Q: What surface of YciH, the bacterial stress response translation initiation inhibitor, does this minibinder cover?

Target: MAKKGNSESRPVYCSEQGRLCPECGFAVGQCRCKDLRQSMVTTTDGIVRISYETKGRKGKGVTVVRNIPGDSAALKAITKKMKQLCGSGGVVKENAVEIQGDQRERLIPWLQQQGWTVKRVGG

Starting binder: SIKMIAIEFIEESGIEDYGEAWYEFNVYLMRILGIDLDDDEYIEMEKFFDKEHDKFIARRRAANQ

A: It covers a basic loop (R57 to K60), a helix end and turn (K83 to G89), and strand residues including V91 and Q100. Every structure and effect on binding here is computed, not measured. Mutations are made in the best binder so far, called the reference.

Q: Is the binder worse after R to E at position 31, D to M at 39 and Y to W at 42?

A: The original residues hydrogen bond to the target at C86 and G87, V92, and Q100, respectively. Yes, predicted binding is far worse. No reliable pose emerges, and the three mutations' effects cannot be separated.

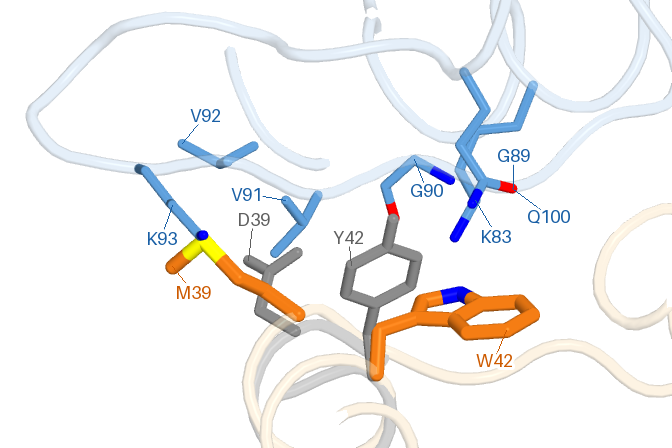
Y to W at 42 and D to M at 39, overlaid on the reference pose near target V91, with old side chains gray, new ones orange and target residues blue. The close-ups each come from a single predicted structure, whose polar contacts are dashed; the text counts only contacts that most of the models share.

Q: Would E to L at position 20 with D to Y at 39 be an upgrade?

A: E20 forms a salt bridge with target K60, and D39 lies against target V91 and V92. No, a large predicted downgrade. The pose is uncertain; either the lost charges or the added bulk could be responsible.

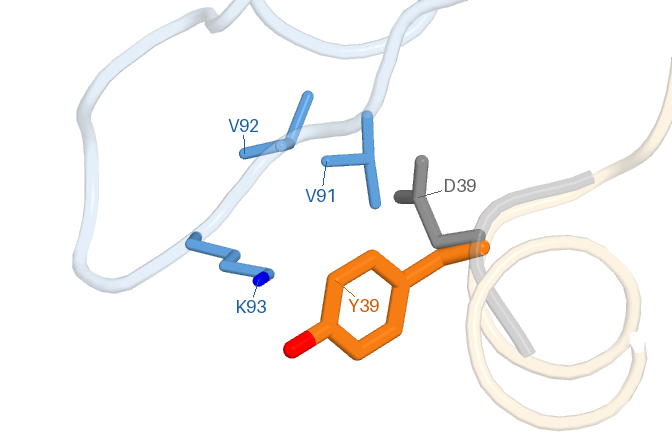
D to Y at 39, overlaid on the reference pose near target V91, V92 and K93.

Q: What is Y to K at position 42 likely to do?

A: Y42 rests on target G89, G90, V91 and Q100. It is expected to diminish binding greatly. No dependable pose remains. Glycines leave flat backbone exposed, which probably suits a ring better than a flexible, charged chain.

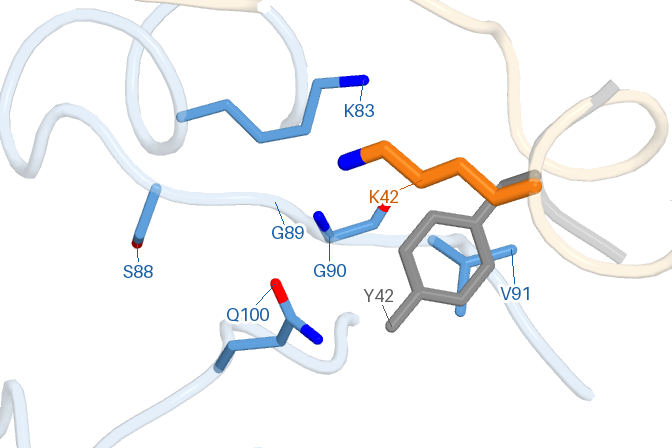
Y to K at 42, overlaid on the reference pose near target G89 to V91.

Q: Is Y to Q at position 23 better, worse or the same?

A: Y23 touches target K60, Q100 and G101. Worse, by prediction. Glutamine misses G101, and binder N26 loses target Q100, although binder D50 gains a salt bridge to target K58. The ring's breadth seems to matter.

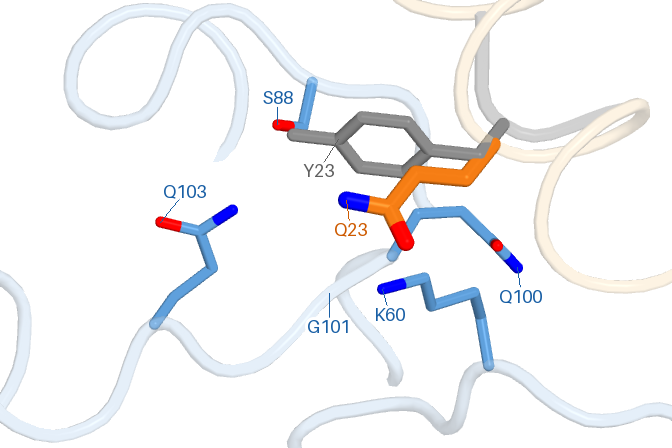
Y to Q at 23, beside target K60, Q100 and G101.

Q: Is binding worse after Y to W at position 18, N to T at 26 and D to K at 36?

A: On the target, these positions meet R57, G89 and Q100, and K83, respectively. Yes, modelled binding is far worse. The placement is unreliable. Turning the K83 salt bridge into repulsion may contribute, but that mutation is not isolated.

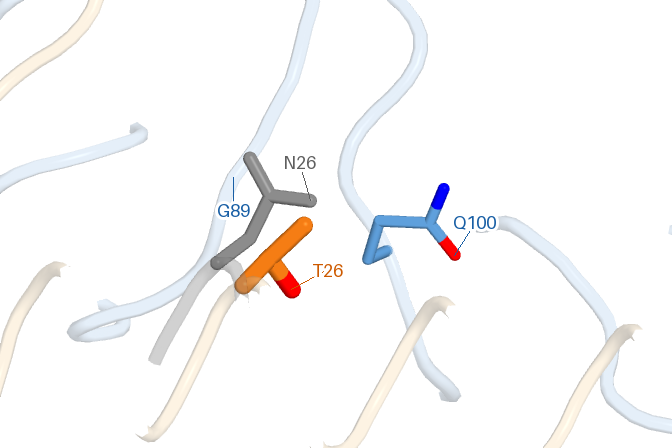
N to T at 26, beside target G89 and Q100.

Q: Suppose someone swaps L to V at position 37 and Y to H at 42. An upgrade?

A: L37's backbone hydrogen bonds to target K83, and Y42 covers target G89 to V91. No, a predicted downgrade, with no trustworthy pose. The smaller, more polar ring may cover that patch poorly, or valine may disturb the binder's loop.

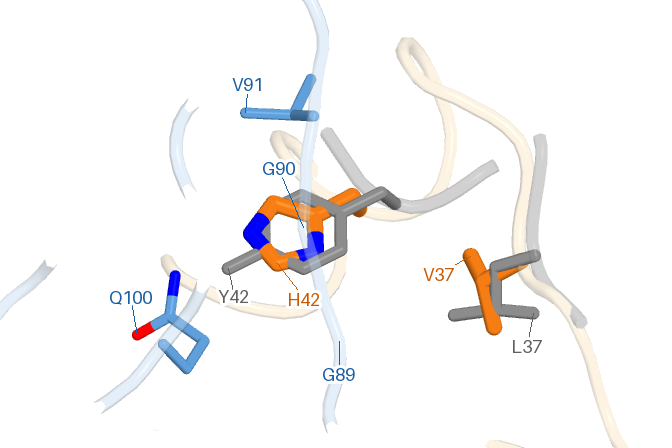
Y to H at 42 and L to V at 37, with target G89 to V91 and Q100.

Q: What are D to V at position 39 and Y to W at 42 likely to do?

A: Both original residues touch target V91. Binding is expected to diminish sharply, and the pose is unresolved. Valine cannot make aspartate's side-chain hydrogen bond, and tryptophan may be too large.

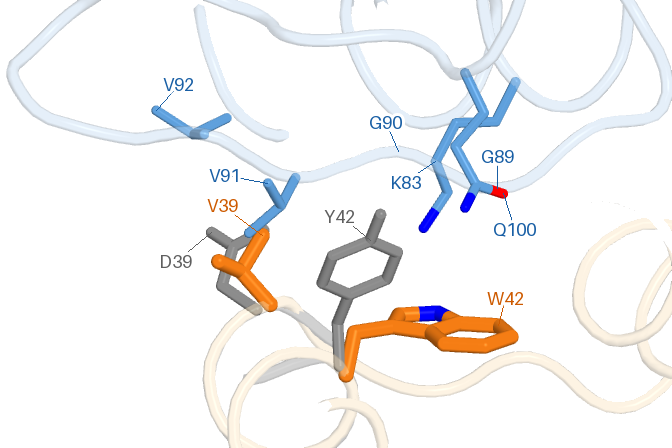
Y to W at 42 and D to V at 39, overlaid on the reference pose near target V91 and V92.

Q: How does a design with Y to D at position 18, E to N at 20 and Y to W at 23 compare?

A: Y18 touches target R57, while E20 and Y23 share target K60. Far worse, by prediction. Without a credible pose, contacts cannot explain why.

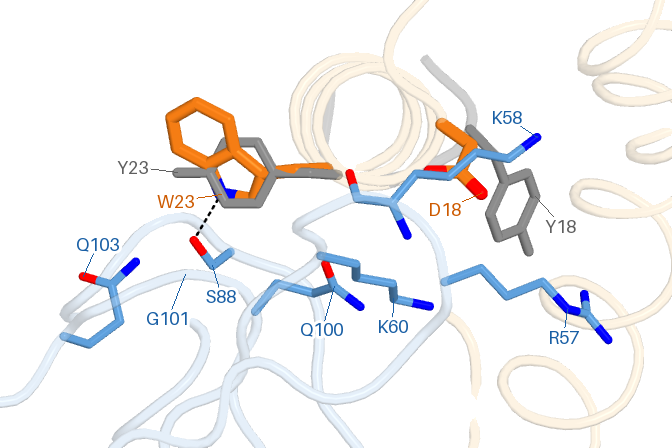
Y to W at 23 and Y to D at 18, with target R57, K60 and Q100.

Q: Is the binder worse after E to S at position 20 and Y to F at 42?

A: E20 pairs with target K60, and Y42 hydrogen bonds to target Q100. No, it is predicted to bind better, and becomes the reference. S20 makes no lasting contact, while F42 keeps tyrosine's packing without the hydrogen bond. The ring apparently matters more than the hydroxyl, though either mutation could supply the gain.

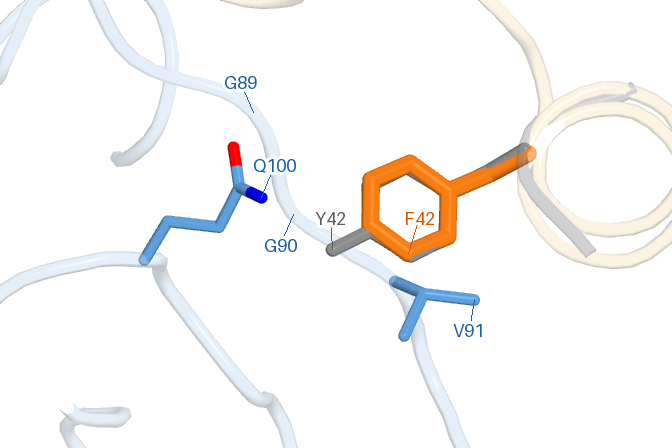
Y to F at 42, beside target G89 to V91 and Q100.

Q: Would N to D at position 26 be an upgrade?

A: N26 sits against target G89 and Q100. No, a computed downgrade. Aspartate hydrogen bonds to G89's backbone, but binder V27 and D39 lose packing against target S88 and V92. A charge may be awkward in this close fit.

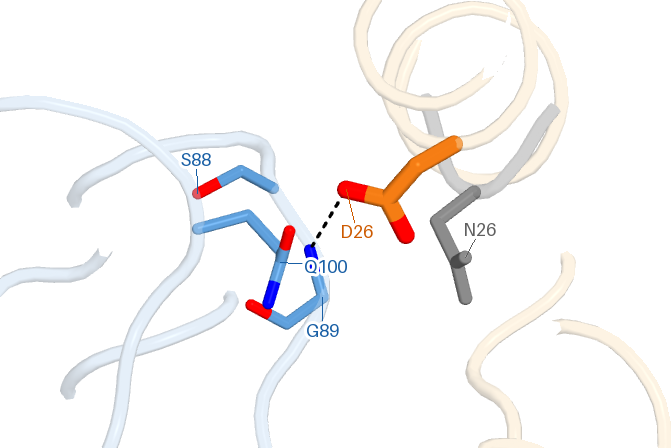
N to D at 26, beside target S88, G89 and Q100.

Q: What is R to Y at position 31 likely to do?

A: R31 hydrogen bonds to the backbone of target C86 and G87. Predicted binding diminishes greatly. Tyrosine still touches G87 but makes neither bond, and new contacts elsewhere do not compensate. Arginine probably caps the carbonyls exposed at the target helix's end.

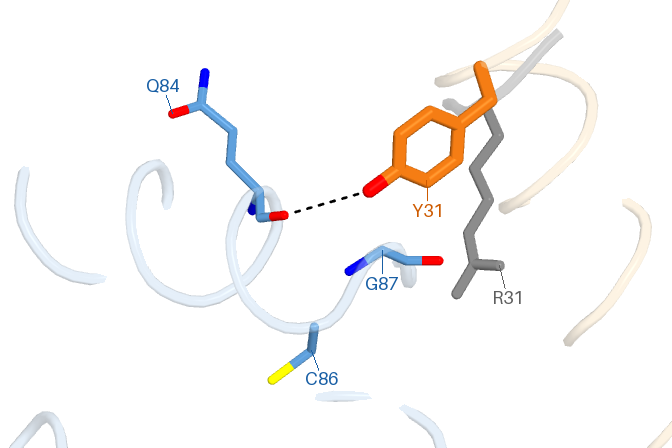
R to Y at 31, beside target Q84, C86 and G87.

Q: Is D to W at position 50 better, worse or the same?

A: D50 has no stable target contact. Worse, as modelled. Tryptophan finds none either, and binder N26 loses target Q100. Removing negative charge near the target's basic loop may be the cost.

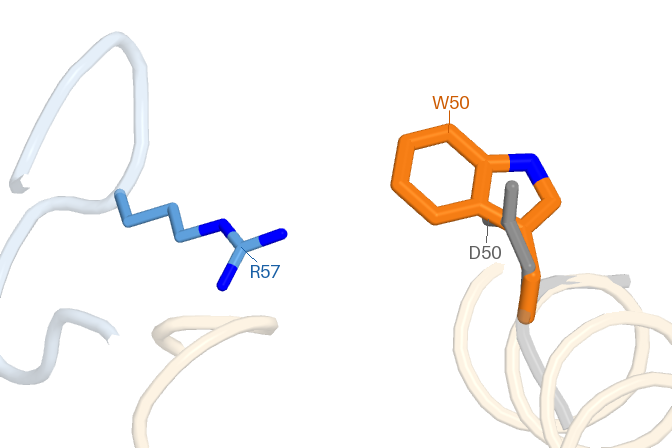
D to W at 50, with target R57.

Q: Is binding worse after V to T at position 27, L to A at 37 and E to H at 46?

A: V27 meets target S88, L37 bonds to target K83, and E46 grazes target K93. Yes, predicted binding is far worse. No convincing pose forms, so the cause stays open.

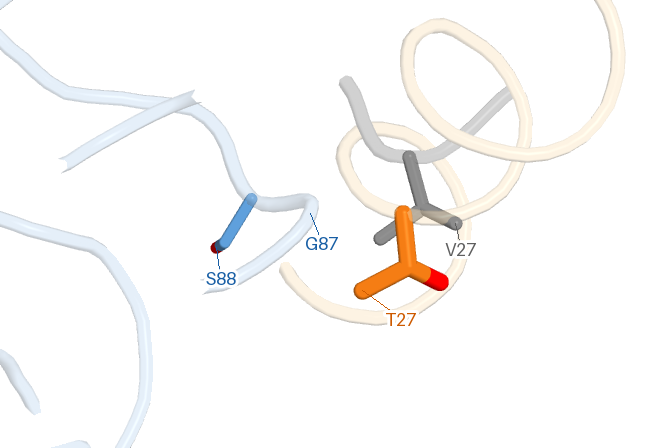
V to T at 27, beside target G87 and S88.

Q: Suppose someone swaps Y to E at position 18. An upgrade?

A: In this reference, Y18 holds no consistent target contact. Yes, a predicted upgrade, and it is carried forward. E18 forms a salt bridge with target K60, as do binder E46 and D50, while binder W22 replaces Y23 against that lysine. Extra negative charge plausibly complements the basic loop.

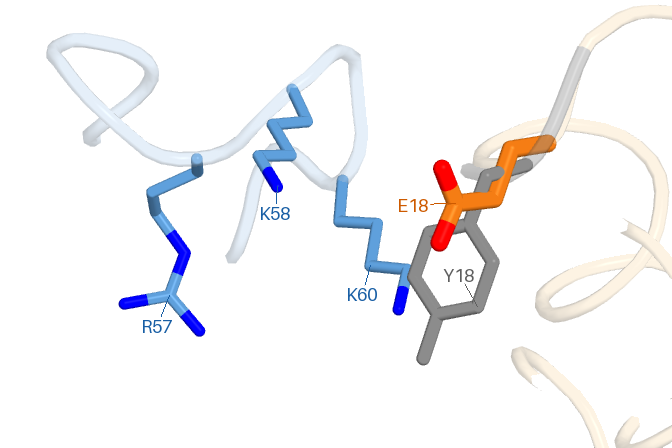
Y to E at 18, beside target R57, K58 and K60.

Q: What is M to Y at position 30 likely to do?

A: M30 lies against target K83 and G87. It is expected to diminish binding greatly. Tyrosine adds target Q84 and S88, including a hydrogen bond to Q84's backbone, but binder E18 and W22 lose target K60. The ring may shift the binder at the expense of its hold on the loop.

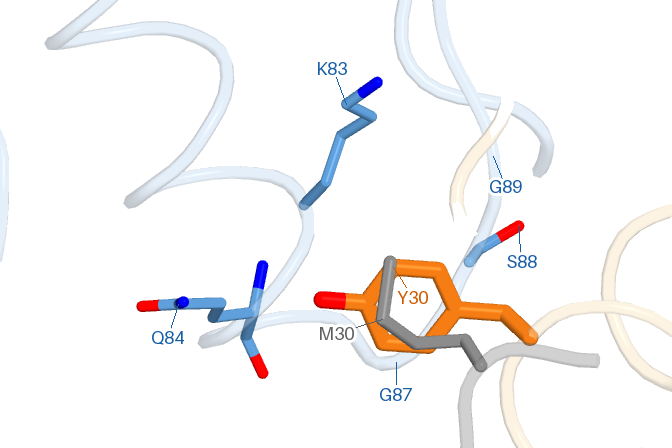
M to Y at 30, beside target K83, Q84, G87 and S88.

Q: Is D to E at position 17, with M to Y at 30 and D to N at 39, better, worse or the same?

A: D17 has no regular partner, M30 meets target K83 and G87, and D39 meets target V91 and V92. Better, by prediction, so all three are kept. E17 reaches target K58 and G59, Y30 packs as before without the Q84 bond, and N39 preserves aspartate's contacts. Binder E18 moves from target K60 to R57, while binder G19 and S20 hydrogen bond to that loop's backbone. Since Y30 alone fares badly, one or both companions probably accommodate it, perhaps through this new grip on the loop.

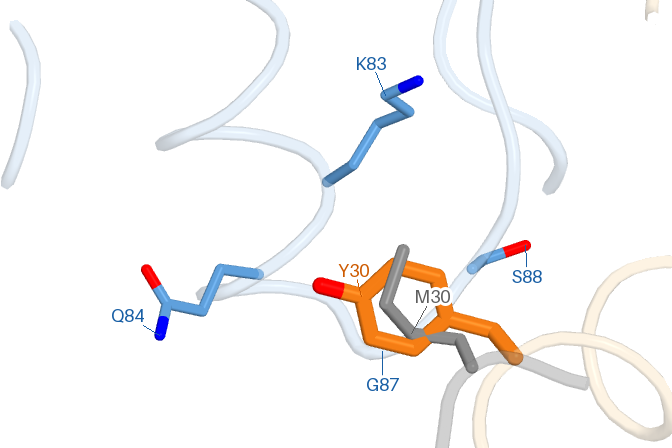
M to Y at 30, with target K83, Q84, G87 and S88.

Q: Which design is best overall?

A: That one, with predicted binding far better than the start: SIKMIAIEFIEESGIEEEGSAWYEFNVYLYRILGIDLDNDEFIEMEKFFDKEHDKFIARRRAANQ

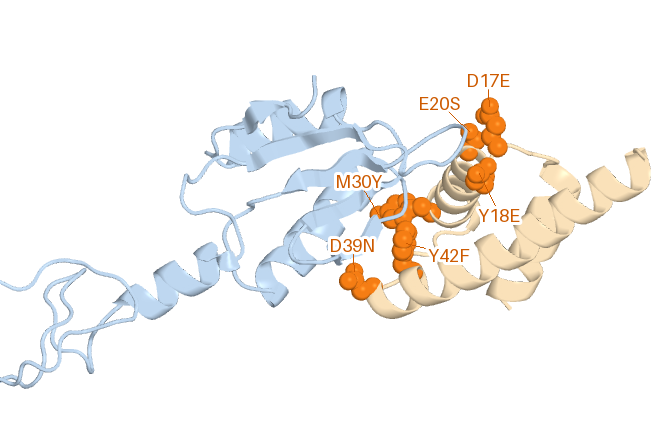
The whole final complex, with the target pale blue, the binder pale orange and side chains that differ from the start as orange spheres.

Q: What does this target want from a binder?

A: The predictions favor rings against its glycine-rich surface: phenylalanine or tyrosine at binder position 42, and tyrosine at 23. They favor arginine at 31 for the backbone at the helix end, and neutral asparagine at 26. The better designs also keep D36 opposite target K83 and a small hydrogen-bonding residue at 39, though neither position is tested alone. Near the target's basic loop they favor acids, as at binder positions 18 and 50, and possibly 17 and 46.

They disfavor lysine at 42, glutamine at 23, aspartate at 26, tyrosine at 31 and tryptophan at 50. Tryptophan or histidine at 42 and hydrophobic residues at 39 are suspect, but appear only in combinations. Tyrosine at 30 is favored only with its companion mutations, so more contacts at one position need not mean better predicted binding.